The target is the carrier domain of norsolorinic acid synthase stcA from Emericella nidulans: DELFRNVLRIVSEESGVALDELSAETVFADIGIDSLSSMVITSRFREDLGMSLDSSFNLFEEVPTVARLQEFFGTTS

The starting binder is a nanobody (VHH): EVQLLESGGGEVQPGGSLRLSCAASGFTVSDSIMSWYRQAPGKQREWVSTINSAGGTMTAESVKGRFTISRDNAKNTLYLQMSSLRAEDTAVYYCAKLQPLSERPPAEGGMYWGQGTLVTVKP

Computed backbone of the complex, before any changes:
Amino acid sequence: DELFRNVLRIVSEESGVALDELSAETVFADIGIDSLSSMVITSRFREDLGMSLDSSFNLFEEVPTVARLQEFFGTTS
Amino acid sequence: EVQLLESGGGEVQPGGSLRLSCAASGFTVSDSIMSWYRQAPGKQREWVSTINSAGGTMTAESVKGRFTISRDNAKNTLYLQMSSLRAEDTAVYYCAKLQPLSERPPAEGGMYWGQGTLVTVKP
């Protein structure tokens, strides 16, 4: 799914962890995503992915792992 | 038990409007992360919009400016106001509740799903 891949790519770029090092079990806090990097990442969701996103929405507090991010943005059929 | 019951789907002309509802029971909507997803025939399900417990919203680029998620806490109901509808918006729309990790093992997935309501935008 293109949306999830783009979301994960932004996480990879802002965390400095390569895409192939991000597994389903990866915990975002363990790879250095904090409140500052979360704000940078969500800013990129608006700018690069065109999302409408309130400033009060802190996705990474609600979705702490790659598996949960995939459940949130991924596609299944 | 958690239950989500979508309604409000139907046929509509291009440019039209619909409001979808998701009546919730077994939990409080305003305490939860609630989302809408959609699945067009033969396509994978895709994320549409989310509202968090603080009332902050997040909406996908494809429907930004046309769809608005909201809730009525007194009725324990989630809404999706859809306007400027296009043929590509034809899909089954699903209400979903994110389950906190403390309430489930990670391997069981993270969402409770409704059964869906069909929206058909005529060509």

The site combines a stretch of the target from Gly50 to Asn58, which forms a loop, with helical residues including Glu62, Arg68, Glu71, Phe72 and Phe73. It offers exposed backbone, hydrophobic side chains and several charges. Residues are numbered sequentially along each chain, with no antibody numbering scheme. All structures and outcomes here are computed predictions, with no binding measurement behind them.

The first mutant, S35W in CDR1, comes out far behind the starting design in the prediction. Binder Ser35 has no stable contact with the target, and with tryptophan there the nanobody cannot be placed reliably. The position lies near target Phe72, where there may be too little room for an indole ring.

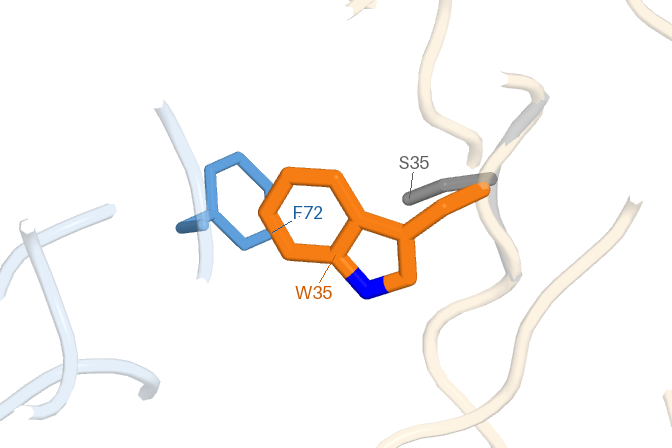
S35W overlaid on the earlier design's pose near target Phe72, with the old side chain in gray, the new one in orange and the target residue in blue. The close-ups each come from a single predicted structure, whose polar contacts are dashed; the text counts only contacts that most of the models share.

Pairing T50I in CDR2 with Q99Y in CDR3 puts the mutant far behind. Binder Thr50 rests against target Phe57 and Phe72, while the backbone of binder Gln99 hydrogen-bonds to target Arg68. Both replacements are larger and could crowd these contacts, but there is no trustworthy model of the complex to show which one matters.

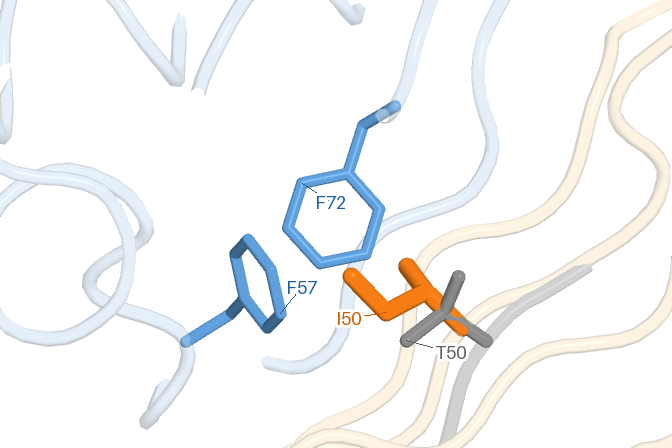
T50I with target Phe57 and Phe72.

T59R with R104Y also trails by a wide margin, with no well-defined binding mode. Binder Thr59 pairs backbone to backbone with target Ser52, and binder Arg104 forms a salt bridge with target Glu71. Arginine could in principle keep the backbone bond, whereas neutral tyrosine cannot keep the salt bridge. The lost charge is one possible cause, though the pair does not isolate it.

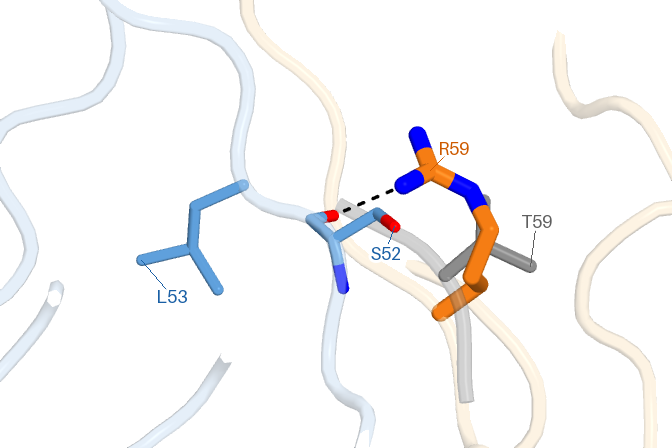
T59R beside target Ser52 and Leu53.

For M58V with L101N, the prediction falls far behind the starting design. Binder Met58 in CDR2 nestles among target Met51, Leu53, Phe57, Phe72 and Phe73, and binder Leu101 in CDR3 leans on target Pro64 and Arg68. The mutant's placement is uncertain. Short, branched valine probably lacks methionine's reach, and polar asparagine offers less hydrophobic surface than leucine.

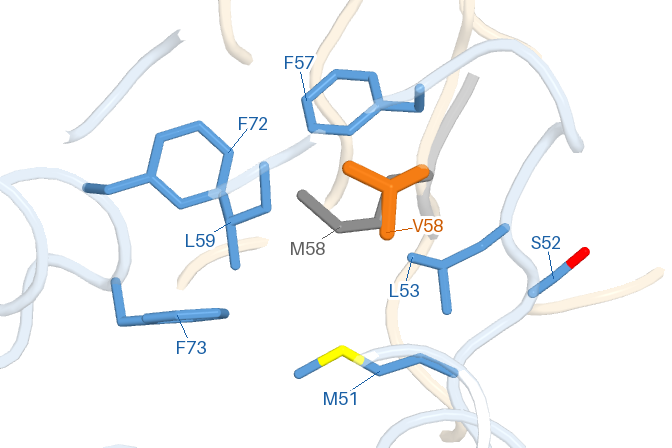
M58V among target Met51, Leu53, Phe57, Phe72 and Phe73.

M111F in CDR3 comes out about level in the prediction and is not kept. Phenylalanine touches target Phe72 just as methionine does, so the ring seems to add little. Next door, the backbone of binder Gly110 loses its hydrogen bond to target Glu71.

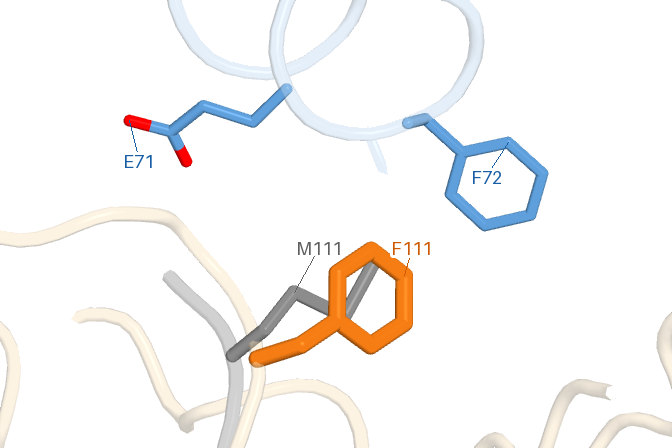
M111F with target Glu71 and Phe72.

The mutant carrying N52F and L101Y comes out behind. Binder Asn52 touches target Phe57, and phenylalanine extends that contact to target Leu59, Glu62, Val63 and Phe72. Binder Ser53 gains hydrogen bonds to target Glu62, and binder Trp47 reaches target Phe72. However, binder Tyr101 keeps only target Arg68, losing Pro64. Binder Thr50 and Met58 both let go of target Phe57, and binder Thr57 loses its backbone pairing with target Asp54. The new ring may win its contacts by unseating the rest of CDR2, although L101Y could share the cost.

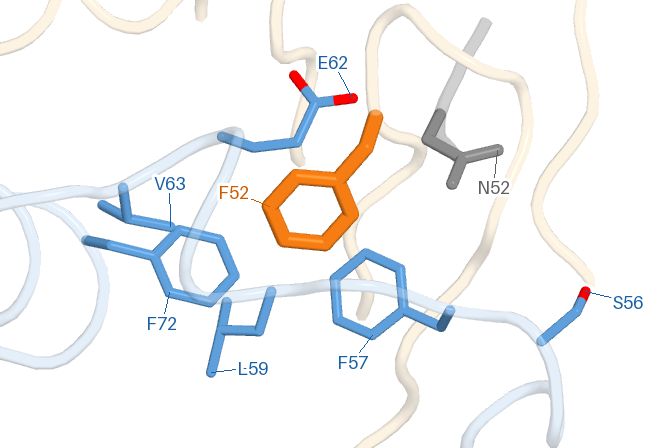
N52F with target Phe57, Leu59, Glu62, Val63 and Phe72.

T57I and M58F together land far behind the starting design. Binder Thr57 holds target Asp54 through its backbone, right beside the hydrophobic contacts of Met58. The mutant yields no dependable complex. A rigid ring may fit poorly where flexible methionine sits, and any resulting shift could strain the neighbouring backbone bonds.

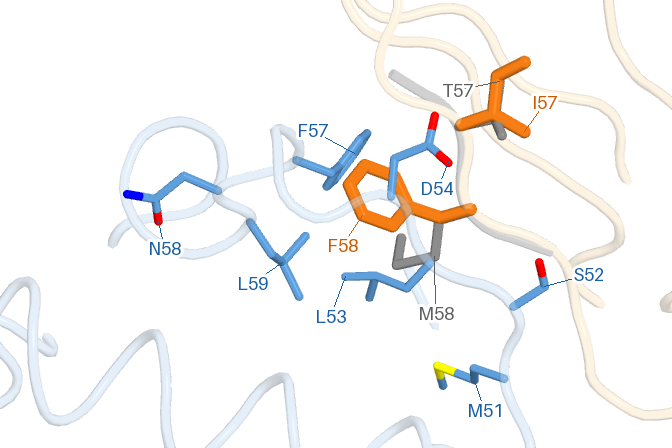
M58F and T57I overlaid on the earlier design's pose, with target Met51, Leu53, Asp54 and Phe57.

With G56K and G110E, the mutant is again far behind in the prediction, and its position on the target is unresolved. Binder Gly56 only grazes target Asp54, Ser56 and Phe57, while the backbone of binder Gly110 bonds to target Glu71. Glutamate at 110 would bring like charges together, and either loop might miss the flexibility of glycine.

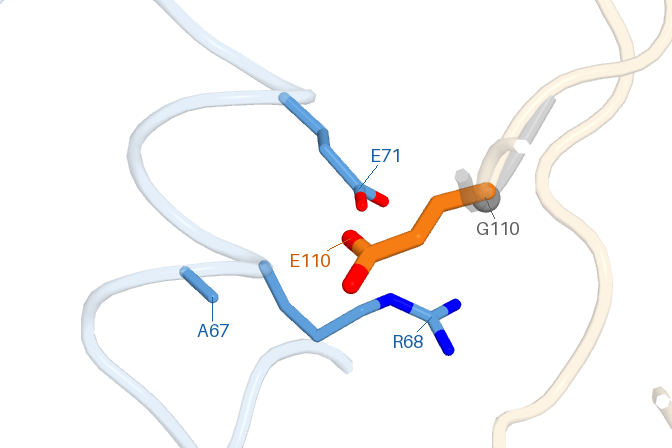
G110E overlaid on the earlier design's pose, near target Ala67, Arg68 and Glu71.

Combining M58V with L98W leaves the design far behind. Binder Leu98 in CDR3 lies against target Arg68, where tryptophan would need much more room, and no reliable arrangement emerges. Valine at 58 has now fared badly with two different partners, which suggests that shortening this side chain is costly.

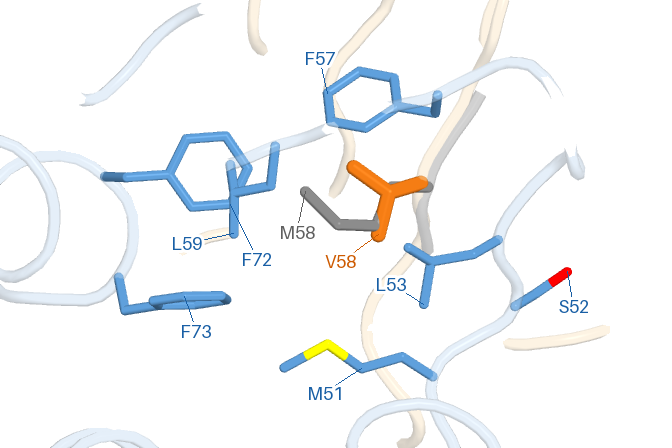
M58V facing target Met51, Leu53, Phe57, Leu59, Phe72 and Phe73.

G109A roughly ties with the starting design, which remains the best design so far. Binder Gly109 just brushes target Glu71, whereas alanine makes contact with target Arg68. The hydrogen bond from binder Gly110 to target Glu71 disappears. These changes may offset each other, or both may be minor.

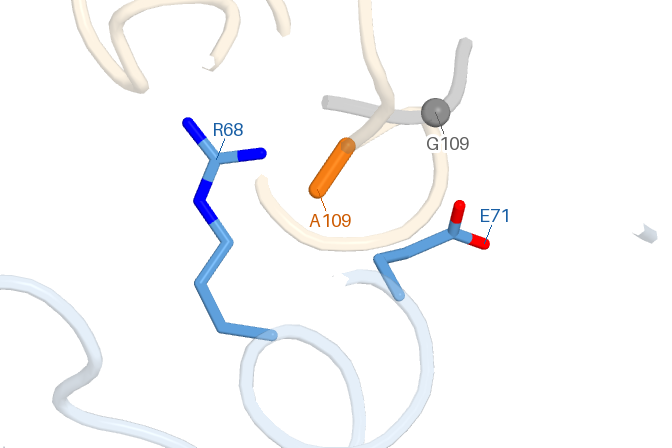
G109A with target Arg68 and Glu71.

I51H with P100R comes out behind in the prediction. Binder Ile51 has only marginal contact with target Phe57, as does binder Pro100 with target Arg68, and neither replacement engages the target steadily. The contacts do not explain the setback, which might lie in the nanobody's own packing or loop shape.

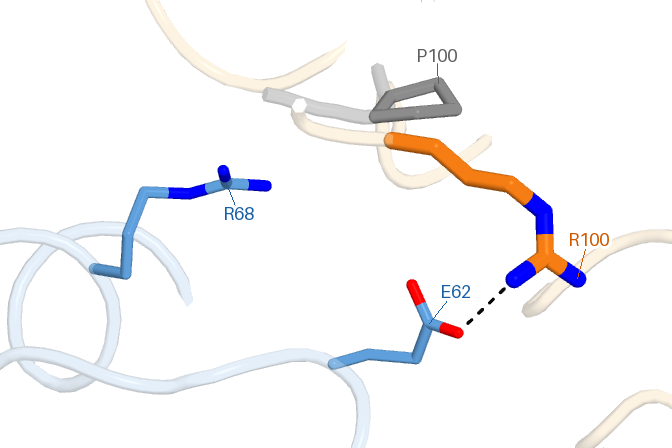
P100R near target Glu62 and Arg68.

S35R falls far behind. Where binder Ser35 makes no lasting target contact, arginine leaves the complex without a credible model. Both an aromatic and a charged replacement have now failed as single mutations, so size is the likeliest common problem.

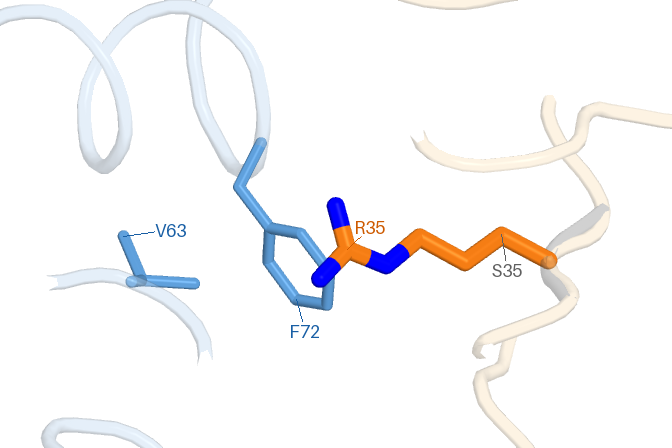
S35R overlaid on the earlier design's pose, near target Val63 and Phe72.

I33T in CDR1 comes out ahead in the prediction and becomes the best design so far. Binder Ile33 sits against target Glu62 and Phe72. Threonine gives up the Phe72 contact and hydrogen-bonds to Glu62, and its hydroxyl plausibly suits that carboxylate better than a purely aliphatic side chain does. The gain comes despite the loss of the bond from binder Gly110 to target Glu71.

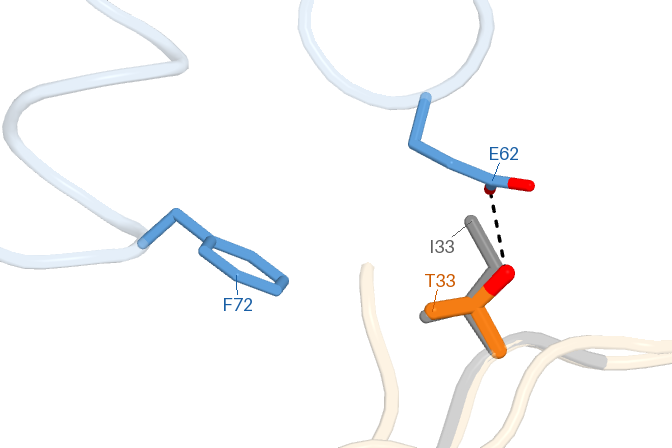
I33T with target Glu62 and Phe72.

Added to the Thr33 design, G56N and M58F put the mutant far behind it. The light touch of binder Gly56 on the target loop and the extensive packing of binder Met58 give way to an uncertain pose. Phenylalanine at 58 is again a suspect, though asparagine at 56 may contribute.

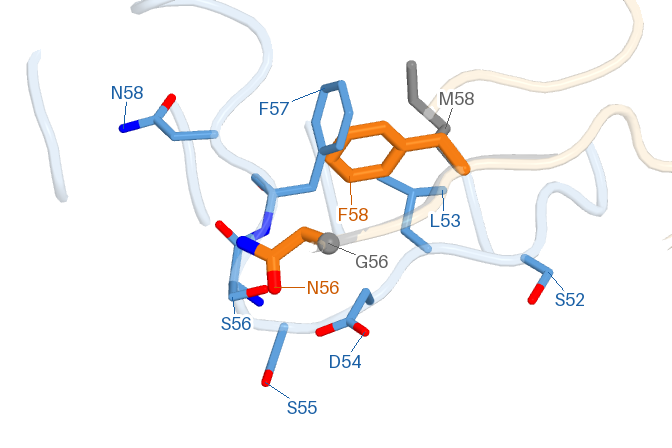
M58F and G56N overlaid on the earlier design's pose, along the target loop from Ser52 to Asn58.

M58F with P106G also ends up far behind the best design so far, with no settled binding geometry. Binder Pro106 scarcely reaches target Arg68, but glycine could loosen CDR3. M58F has now fared badly with three different partners, so the simplest reading is that the target's hydrophobic cluster fits methionine better than a ring.

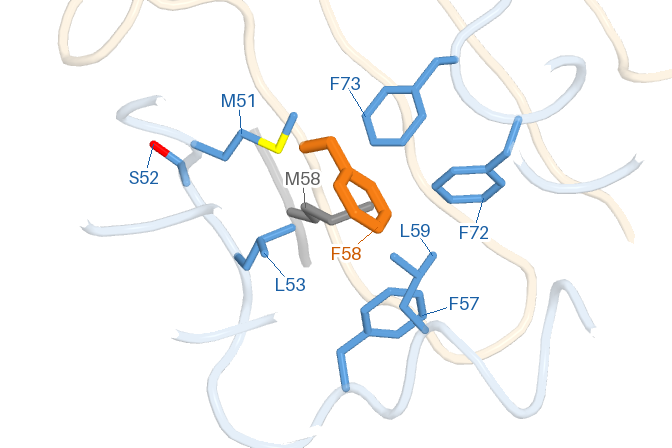
M58F among target Met51, Leu53, Phe57, Phe72 and Phe73.

G56L with T57S moves ahead in the prediction, and both mutations are carried forward alongside Thr33. Binder Leu56 presses against target Asp54, Ser56 and Phe57, which glycine only skims. Binder Ser57 keeps the backbone pairing with target Asp54, and binder Gly110 regains its bond to target Glu71. The benefit could come from the added packing or from an unbranched side chain at 57 easing the backbone fit.

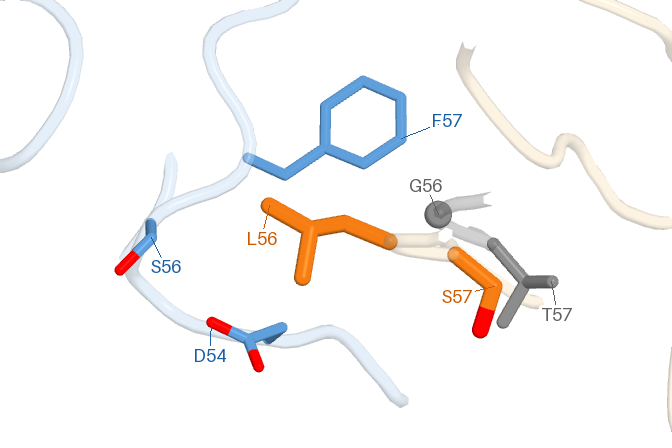
T57S and G56L with target Asp54, Ser56 and Phe57.

T33W with L56G comes out ahead of that design and replaces it. Binder Thr33 by now simply rests against target Glu62, while tryptophan spreads across target Phe57, Leu59 and Glu62. Back as glycine, position 56 has only faint contact with target Asp54 and Phe57. In CDR3, binder Leu98 picks up contact with target Arg68, and the backbone of binder Leu101 gains a hydrogen bond to target Glu62. The broad indole may more than repay the lost leucine packing, but the two mutations are not tested apart.

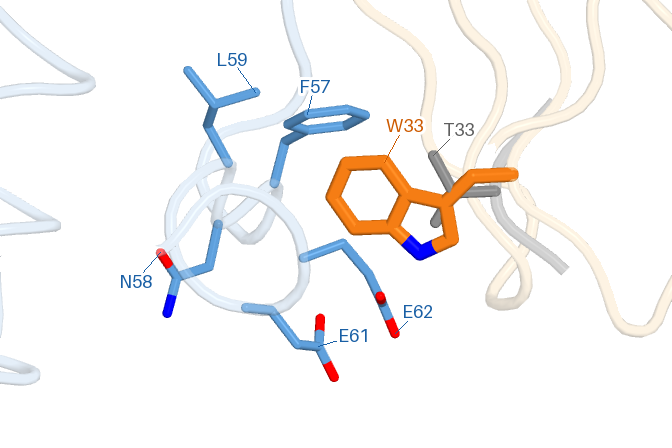
T33W with target Phe57, Leu59 and Glu62.

This mutant is the best design overall: EVQLLESGGGEVQPGGSLRLSCAASGFTVSDSWMSWYRQAPGKQREWVSTINSAGGSMTAESVKGRFTISRDNAKNTLYLQMSSLRAEDTAVYYCAKLQPLSERPPAEGGMYWGQGTLVTVKP

It differs from the starting design by I33W and T57S, comes out far ahead of it in the prediction, and has a confidently modelled interface.

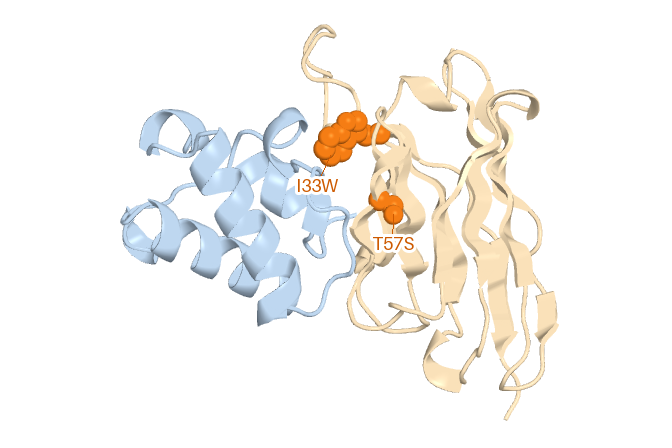
The whole final complex, with the target in pale blue, the binder in pale orange and the side chains that differ from the start as orange spheres.

Against this target, the predictions favor a binder that fills the hydrophobic cluster and pairs with the loop beside it. Flexible Met58 of the binder reaches target Met51, Leu53, Phe57, Phe72 and Phe73, supported by the framework aromatics Tyr37 and Trp47 and the modestly sized Thr50 and Asn52. On either side of it, binder Ser57 and Thr59 pair with the backbone of target Asp54 and Ser52, and the leading designs keep small hydroxyl side chains at both positions.

At binder position 33, threonine is favored over isoleucine, and the top design has tryptophan covering target Phe57, Leu59 and Glu62. In CDR3, Leu98, Leu101 and the backbone of Gln99 hold target Arg68. There is some latitude elsewhere in the binder, with glycine or leucine at 56, glycine or alanine at 109, and methionine or phenylalanine at 111. The hydrogen bond from binder Gly110 appears dispensable.

The predictions most clearly disfavor a large side chain at binder position 35. Valine or phenylalanine at 58 also looks worth avoiding, although that evidence comes only from paired mutations. Added contacts are no guarantee of a predicted gain, especially when the existing CDR2 packing and backbone pairing are lost along the way.